Mutations in a nanobody designed against thioredoxin-like protein CXXS1

The target is thioredoxin-like protein CXXS1 from Poaceae: MEIQQQKGVGNSKVVKVEKEESWDLFVNQASNEGHPVVAHFGASWCVTSLSMNYKFEELAQTHPEILFLYVDVDDVQSVSSKLGVKAMPTFFLIKDKEVVNKIVGANPDEVKKMVDASAESFGVTAPPDIVVE

The starting nanobody, numbered sequentially along its chain: EVKLVESGGGLVQPGGSLRLSCAASGSISIFNLMGWYRQTPGKQRDLVADIGSRGKTNYGDSVKGRFTISRDNTKNTVYLQMNSLKPEDTAVYYCYGSNRNYDLYWGQGTQVTVSS

All structures and binding effects described here are computed predictions, and none has been measured.

The starting nanobody is the first reference. S98T adds a methyl group to a CDR3 serine that hydrogen-bonds to Q29 in a target helix. The design ranks lower. Threonine keeps the bond, and binder L33 gains a contact with target N28, so the cost may lie in fitting a branched side chain so close to the helix.

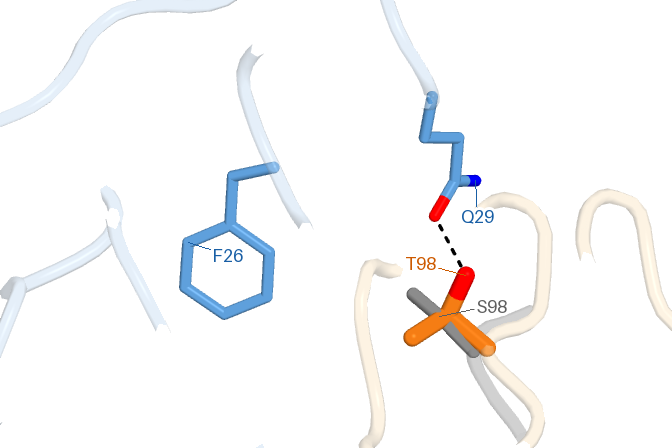
S98T is shown near target F26 and Q29, with the old side chain gray, the new one orange and target residues blue. Only one of the repeated predictions is pictured each time, with dashes for its possible hydrogen bonds; some don't hold up in repeat predictions, and the text doesn't count them.

R54V replaces a CDR2 arginine that has no lasting contact with the target. The ranking is essentially unchanged, and the reference stays. Valine makes no regular contact either, which probably explains why losing the charge matters so little.

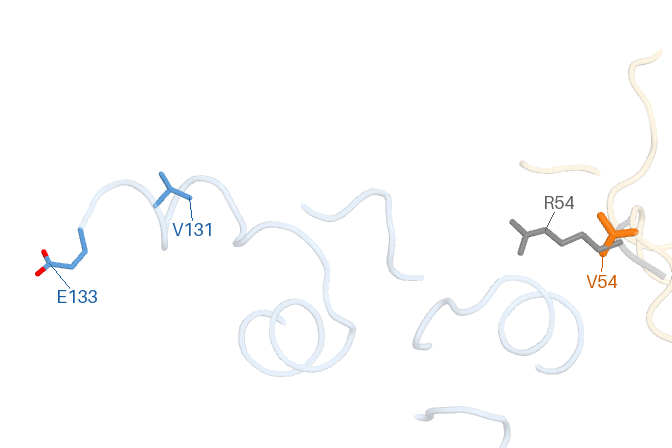
R54V is shown with target V131 and E133.

N32K/Y102W alters two loops. Binder N32 in CDR1 touches target Q29 and hydrogen-bonds to target E33, while Y102 in CDR3 lies against target V15, F26, Q29 and L67. This design is expected to be a weaker binder. Tryptophan keeps those contacts and adds target A30. Lysine forms a salt bridge with target D129 but gives up the bond to E33. That exchange may be unfavorable, although the pair does not reveal which mutation is responsible.

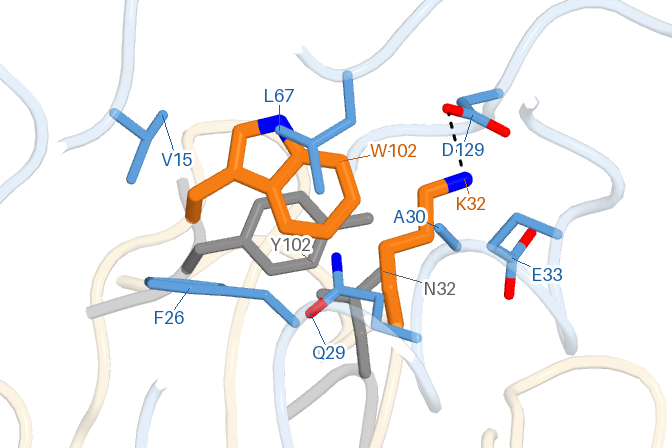
N32K/Y102W is shown with target V15, F26, Q29, A30, E33, L67 and D129.

S53I/S98G changes a CDR2 serine that stays clear of the target and removes the CDR3 hydroxyl bonded to target Q29. The design ranks higher and becomes the reference. I53 also stays clear, and G98 only grazes Q29. Binder L33 now reaches target N28 and N32, and binder K56 gains a backbone hydrogen bond with target N32, while a few contacts elsewhere fade. Glycine may let the helix settle more snugly against the loops, though neither mutation is tested alone.

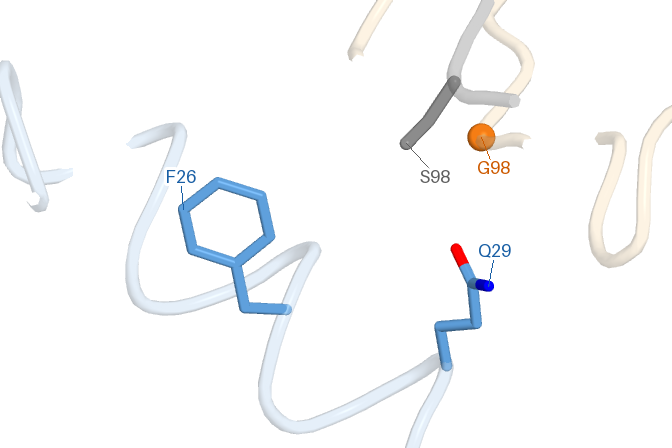
S98G is shown with target F26 and Q29.

I53L swaps the new CDR2 isoleucine, which sits off the interface, for its isomer. Predicted binding is about the same, so I53 is retained. Leucine is equally disengaged, suggesting that the shape of this side chain counts for little.

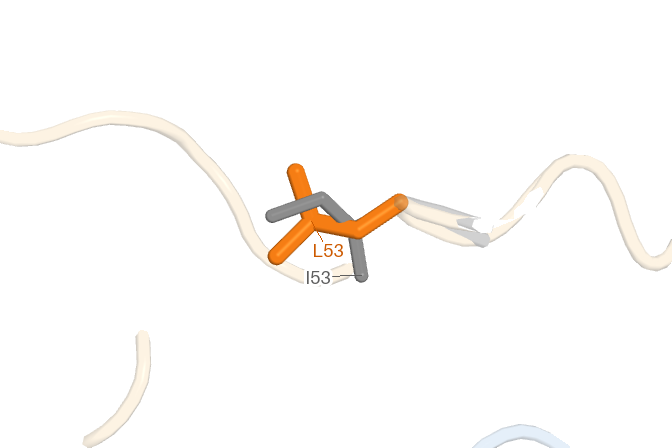
I53L is shown with no target residue close enough to draw.

I51F puts an aromatic ring in place of a CDR2 isoleucine that just brushes target N32. The result ranks below the reference. Phenylalanine finds no lasting partner, although binder Y102 regains target V15. These contacts do not explain the drop, and the ring may simply fit poorly within the nanobody.

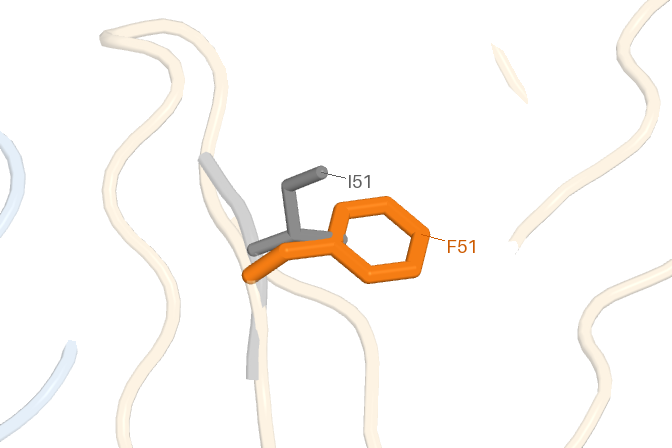
I51F is shown with no target residue within drawing range.

L33W/G98S enlarges the CDR1 leucine resting on target N28, Q29 and N32, and restores serine where glycine skims Q29. A much weaker binder is expected. S98 bonds to Q29 again and W33 bonds to target E33, but the nanobody sits differently. Position 33 loses target N28, binder N32 loses E33, and binder K56 loses its backbone bond with target N32. Added bulk at two positions facing the helix probably disrupts more than the new bonds repay.

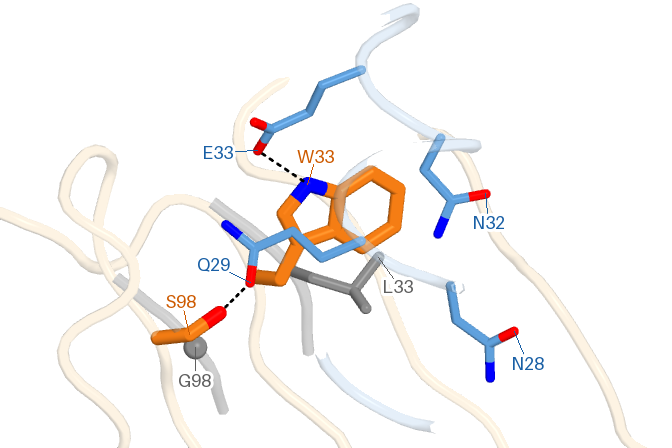
L33W/G98S is shown with target N28, Q29, N32 and E33.

N99G/D103K changes two CDR3 residues. N99 makes a backbone hydrogen bond with target Q29, and D103 bonds to the backbone of G8 in the target's N-terminal loop. The design ranks far lower. G99 preserves its bond, but K103 holds nothing and the binding orientation changes. Lysine cannot accept a hydrogen bond as aspartate does, and a second consecutive glycine may also loosen CDR3.

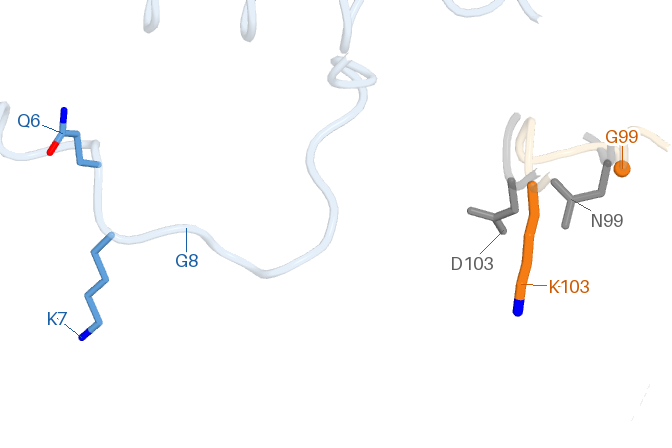
N99G/D103K is shown with target Q6, K7 and G8.

N32H replaces the CDR1 asparagine that touches and hydrogen-bonds to target E33. It ranks level with the reference, which is kept. Histidine reproduces both interactions, though binder L33 loses target N28. Either side chain can donate a hydrogen bond to glutamate, which likely makes them interchangeable here.

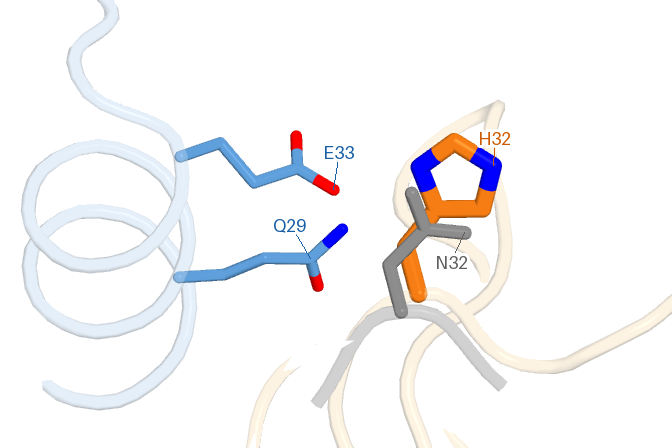
N32H is shown with target Q29 and E33.

G98N introduces an amide at the CDR3 glycine lying lightly against target Q29. The design is expected to be a far weaker binder. Asparagine presses against Q29 and hydrogen-bonds to it, and binder Y102 picks up target V15, but binder L104 loses target F26. Serine, threonine and asparagine all bond to Q29, yet the comparisons favor the smaller residue each time. Space appears to be worth more here than a hydrogen bond.

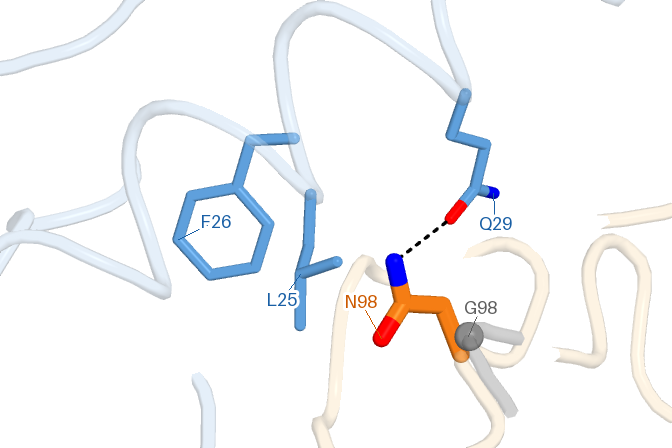
G98N is shown with target L25, F26 and Q29.

N58I/Y96D alters a CDR2 asparagine at the edge of target K97 and a CDR3 tyrosine that covers target L25. It ranks much lower, and the prediction yields no reliable binding arrangement, so new contacts cannot be assigned. Replacing an aromatic ring with a charge beside a leucine is a plausible cause, but N58I may contribute.

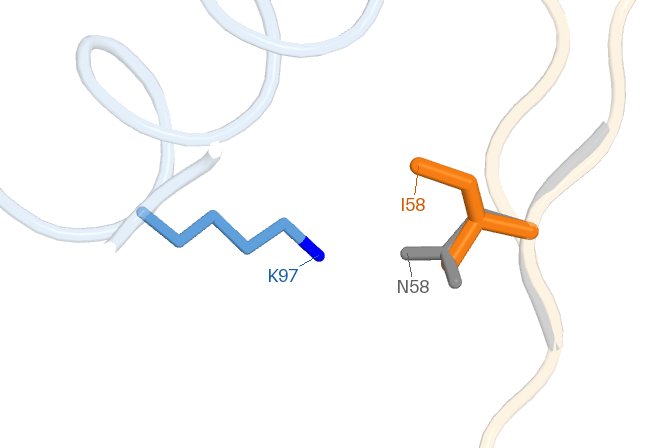
N58I, laid onto the earlier design's pose, is shown with target K97.

I51Y/K56S changes two CDR2 neighbors of target N32. I51 hardly reaches it, whereas K56 lies along it and makes a backbone hydrogen bond. The design falls far down the ranking. Y51 does not engage the target, and S56 hydrogen-bonds to N32 without lysine's packing. Binder L33 loses target N28, while binder Y102 gains target A30 and H35. A ring at 51 again seems unwelcome, and shortening K56 may add to the cost.

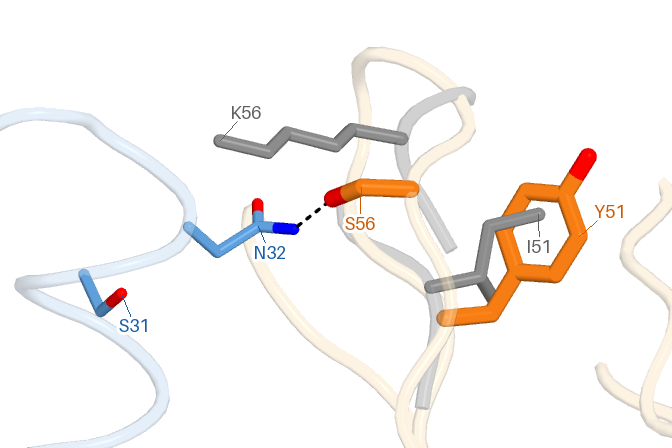
I51Y/K56S is shown with target S31 and N32.

Y102W, now on its own, enlarges the CDR3 ring that contacts target F26, Q29 and L67. This design is expected to be a stronger binder and becomes the reference. Tryptophan keeps those partners and adds target A30 and H35. Binder N101 gains a main-chain hydrogen bond with target V9, binder L104 meets target Q6, and framework R45 meets target E21. The broader ring probably fills this largely hydrophobic site more completely and steadies CDR3 against the N-terminal loop. This also casts suspicion on N32K in the earlier pair, although the reference was different then.

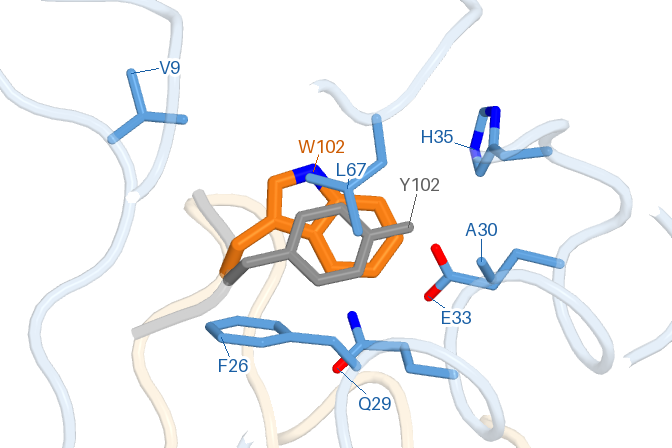
Y102W is shown with target V9, F26, Q29, A30, E33, H35 and L67.

K56L/D103L places leucines at the CDR2 lysine lying along target N32 and the CDR3 aspartate bonded to target G8. A much weaker binder is predicted. L56 preserves the lysine's contacts. L103 touches target K7 but loses the G8 bond, and the main-chain bonds from binder N101 to target V9 and binder L104 to target Q6 disappear too. The losses cluster around position 103, suggesting that aspartate helps align the two backbones.

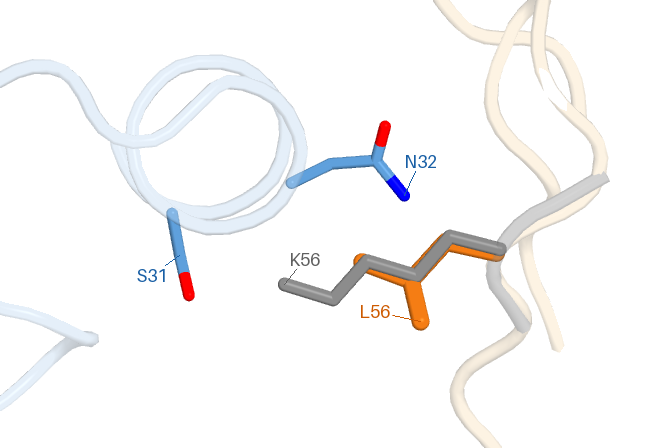
K56L is shown with target S31 and N32.

W102Y/D103K shrinks the CDR3 ring spanning target F26, Q29, A30, H35 and L67, and reverses the charge of the aspartate bonded to target G8. The design ranks lower. Tyrosine touches target V15 and bonds to target E33 but gives up A30 and H35. K103 again has no stable partner, the nanobody moves, and binder N101 loses target V9. Both mutations probably contribute.

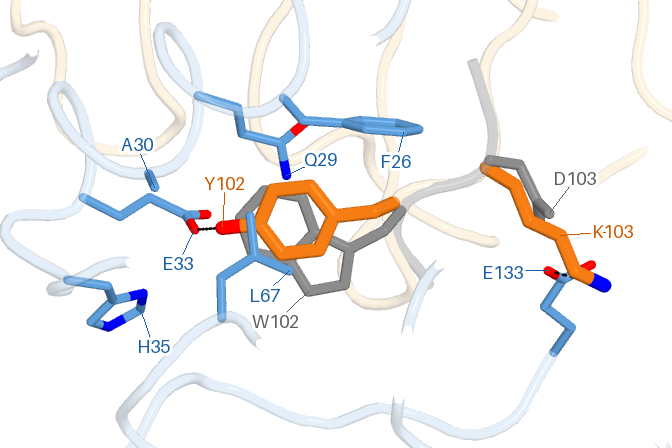
W102Y/D103K is shown with target F26, Q29, A30, E33, H35, L67 and E133.

Y96R/L104F changes both flanks of CDR3. Y96 covers target L25 and bonds to target N28, while L104 nestles among target Q6, S22, L25 and F26 and shares a main-chain bond with Q6. The expected result is a weaker binder. Arginine still touches L25 and bonds to its backbone in place of N28, but phenylalanine retains only L25 and F26. The nanobody repositions and loses its bonds to target Q6, G8 and V9. The ring may be too large for the space between helix and loop, though its effect cannot be separated from that of arginine.

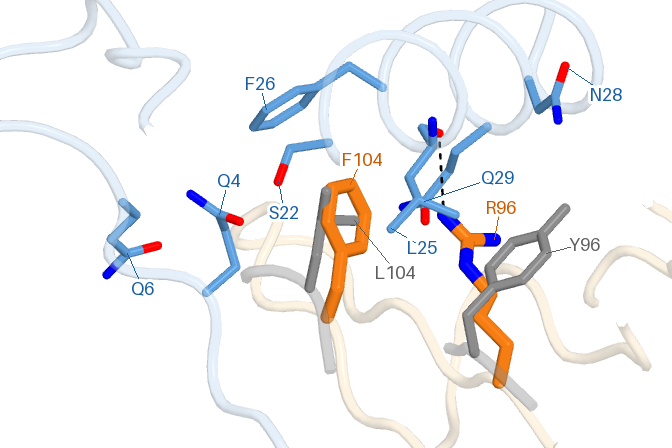
Y96R/L104F is shown with target Q4, Q6, S22, L25, F26, N28 and Q29.

L33S/D103E shortens the CDR1 leucine touching target N28, Q29 and N32, and lengthens the CDR3 aspartate bonded to target G8. It ranks far below the reference. Serine reaches only Q29, and glutamate makes no lasting contact. Binder D50 and N58 gain bonds to target N32, but binder K56 loses its own, and binder N101 loses target V9. Reduced packing at 33 likely hurts, and negative charge alone appears insufficient to hold G8.

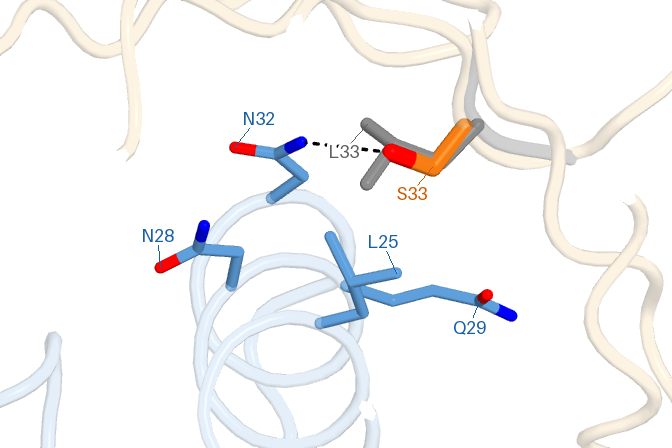
L33S is shown with target L25, N28, Q29 and N32.

The best design overall carries S53I/S98G/Y102W. It ranks far higher than the starting nanobody, and its interface is predicted with confidence: EVKLVESGGGLVQPGGSLRLSCAASGSISIFNLMGWYRQTPGKQRDLVADIGIRGKTNYGDSVKGRFTISRDNTKNTVYLQMNSLKPEDTAVYYCYGGNRNWDLYWGQGTQVTVSS

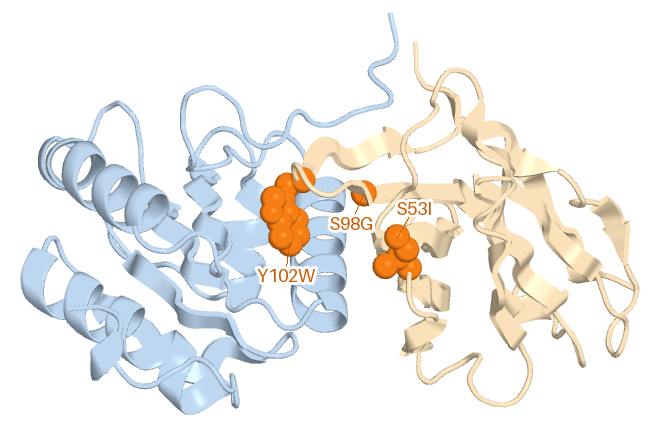
The final complex is shown with the target pale blue, the binder pale orange and the side chains that differ from the start as orange spheres.

The predictions favor a binder that fits closely against the target's E20–E33 helix while CDR3 runs alongside the N-terminal loop. Along the helix, they favor tryptophan at binder position 102 against target F26, A30, H35 and L67, glycine at 98 beside target Q29, and leucine at 33. Asparagine or histidine at 32 serves as the donor to target E33. Binder Y96 and L104 cover target L25, D50 and K56 engage target N28 and N32, and framework R45 forms salt bridges with target E20 and D24. Along the loop, binder N101, L104 and W106 make main-chain bonds with target V9, Q6 and Q4. Aspartate is preferred at 103 to hold target G8, since every replacement loses that bond and ranks lower, although always alongside another mutation.

Binder positions 53 and 54 tolerate the substitutions tried. The predictions argue against aromatic rings at 51, added bulk at 98 and, less certainly, large size changes at 33 or charged residues at 96. Above all, they favor keeping the close fit and backbone pairing over gaining one more side-chain hydrogen bond.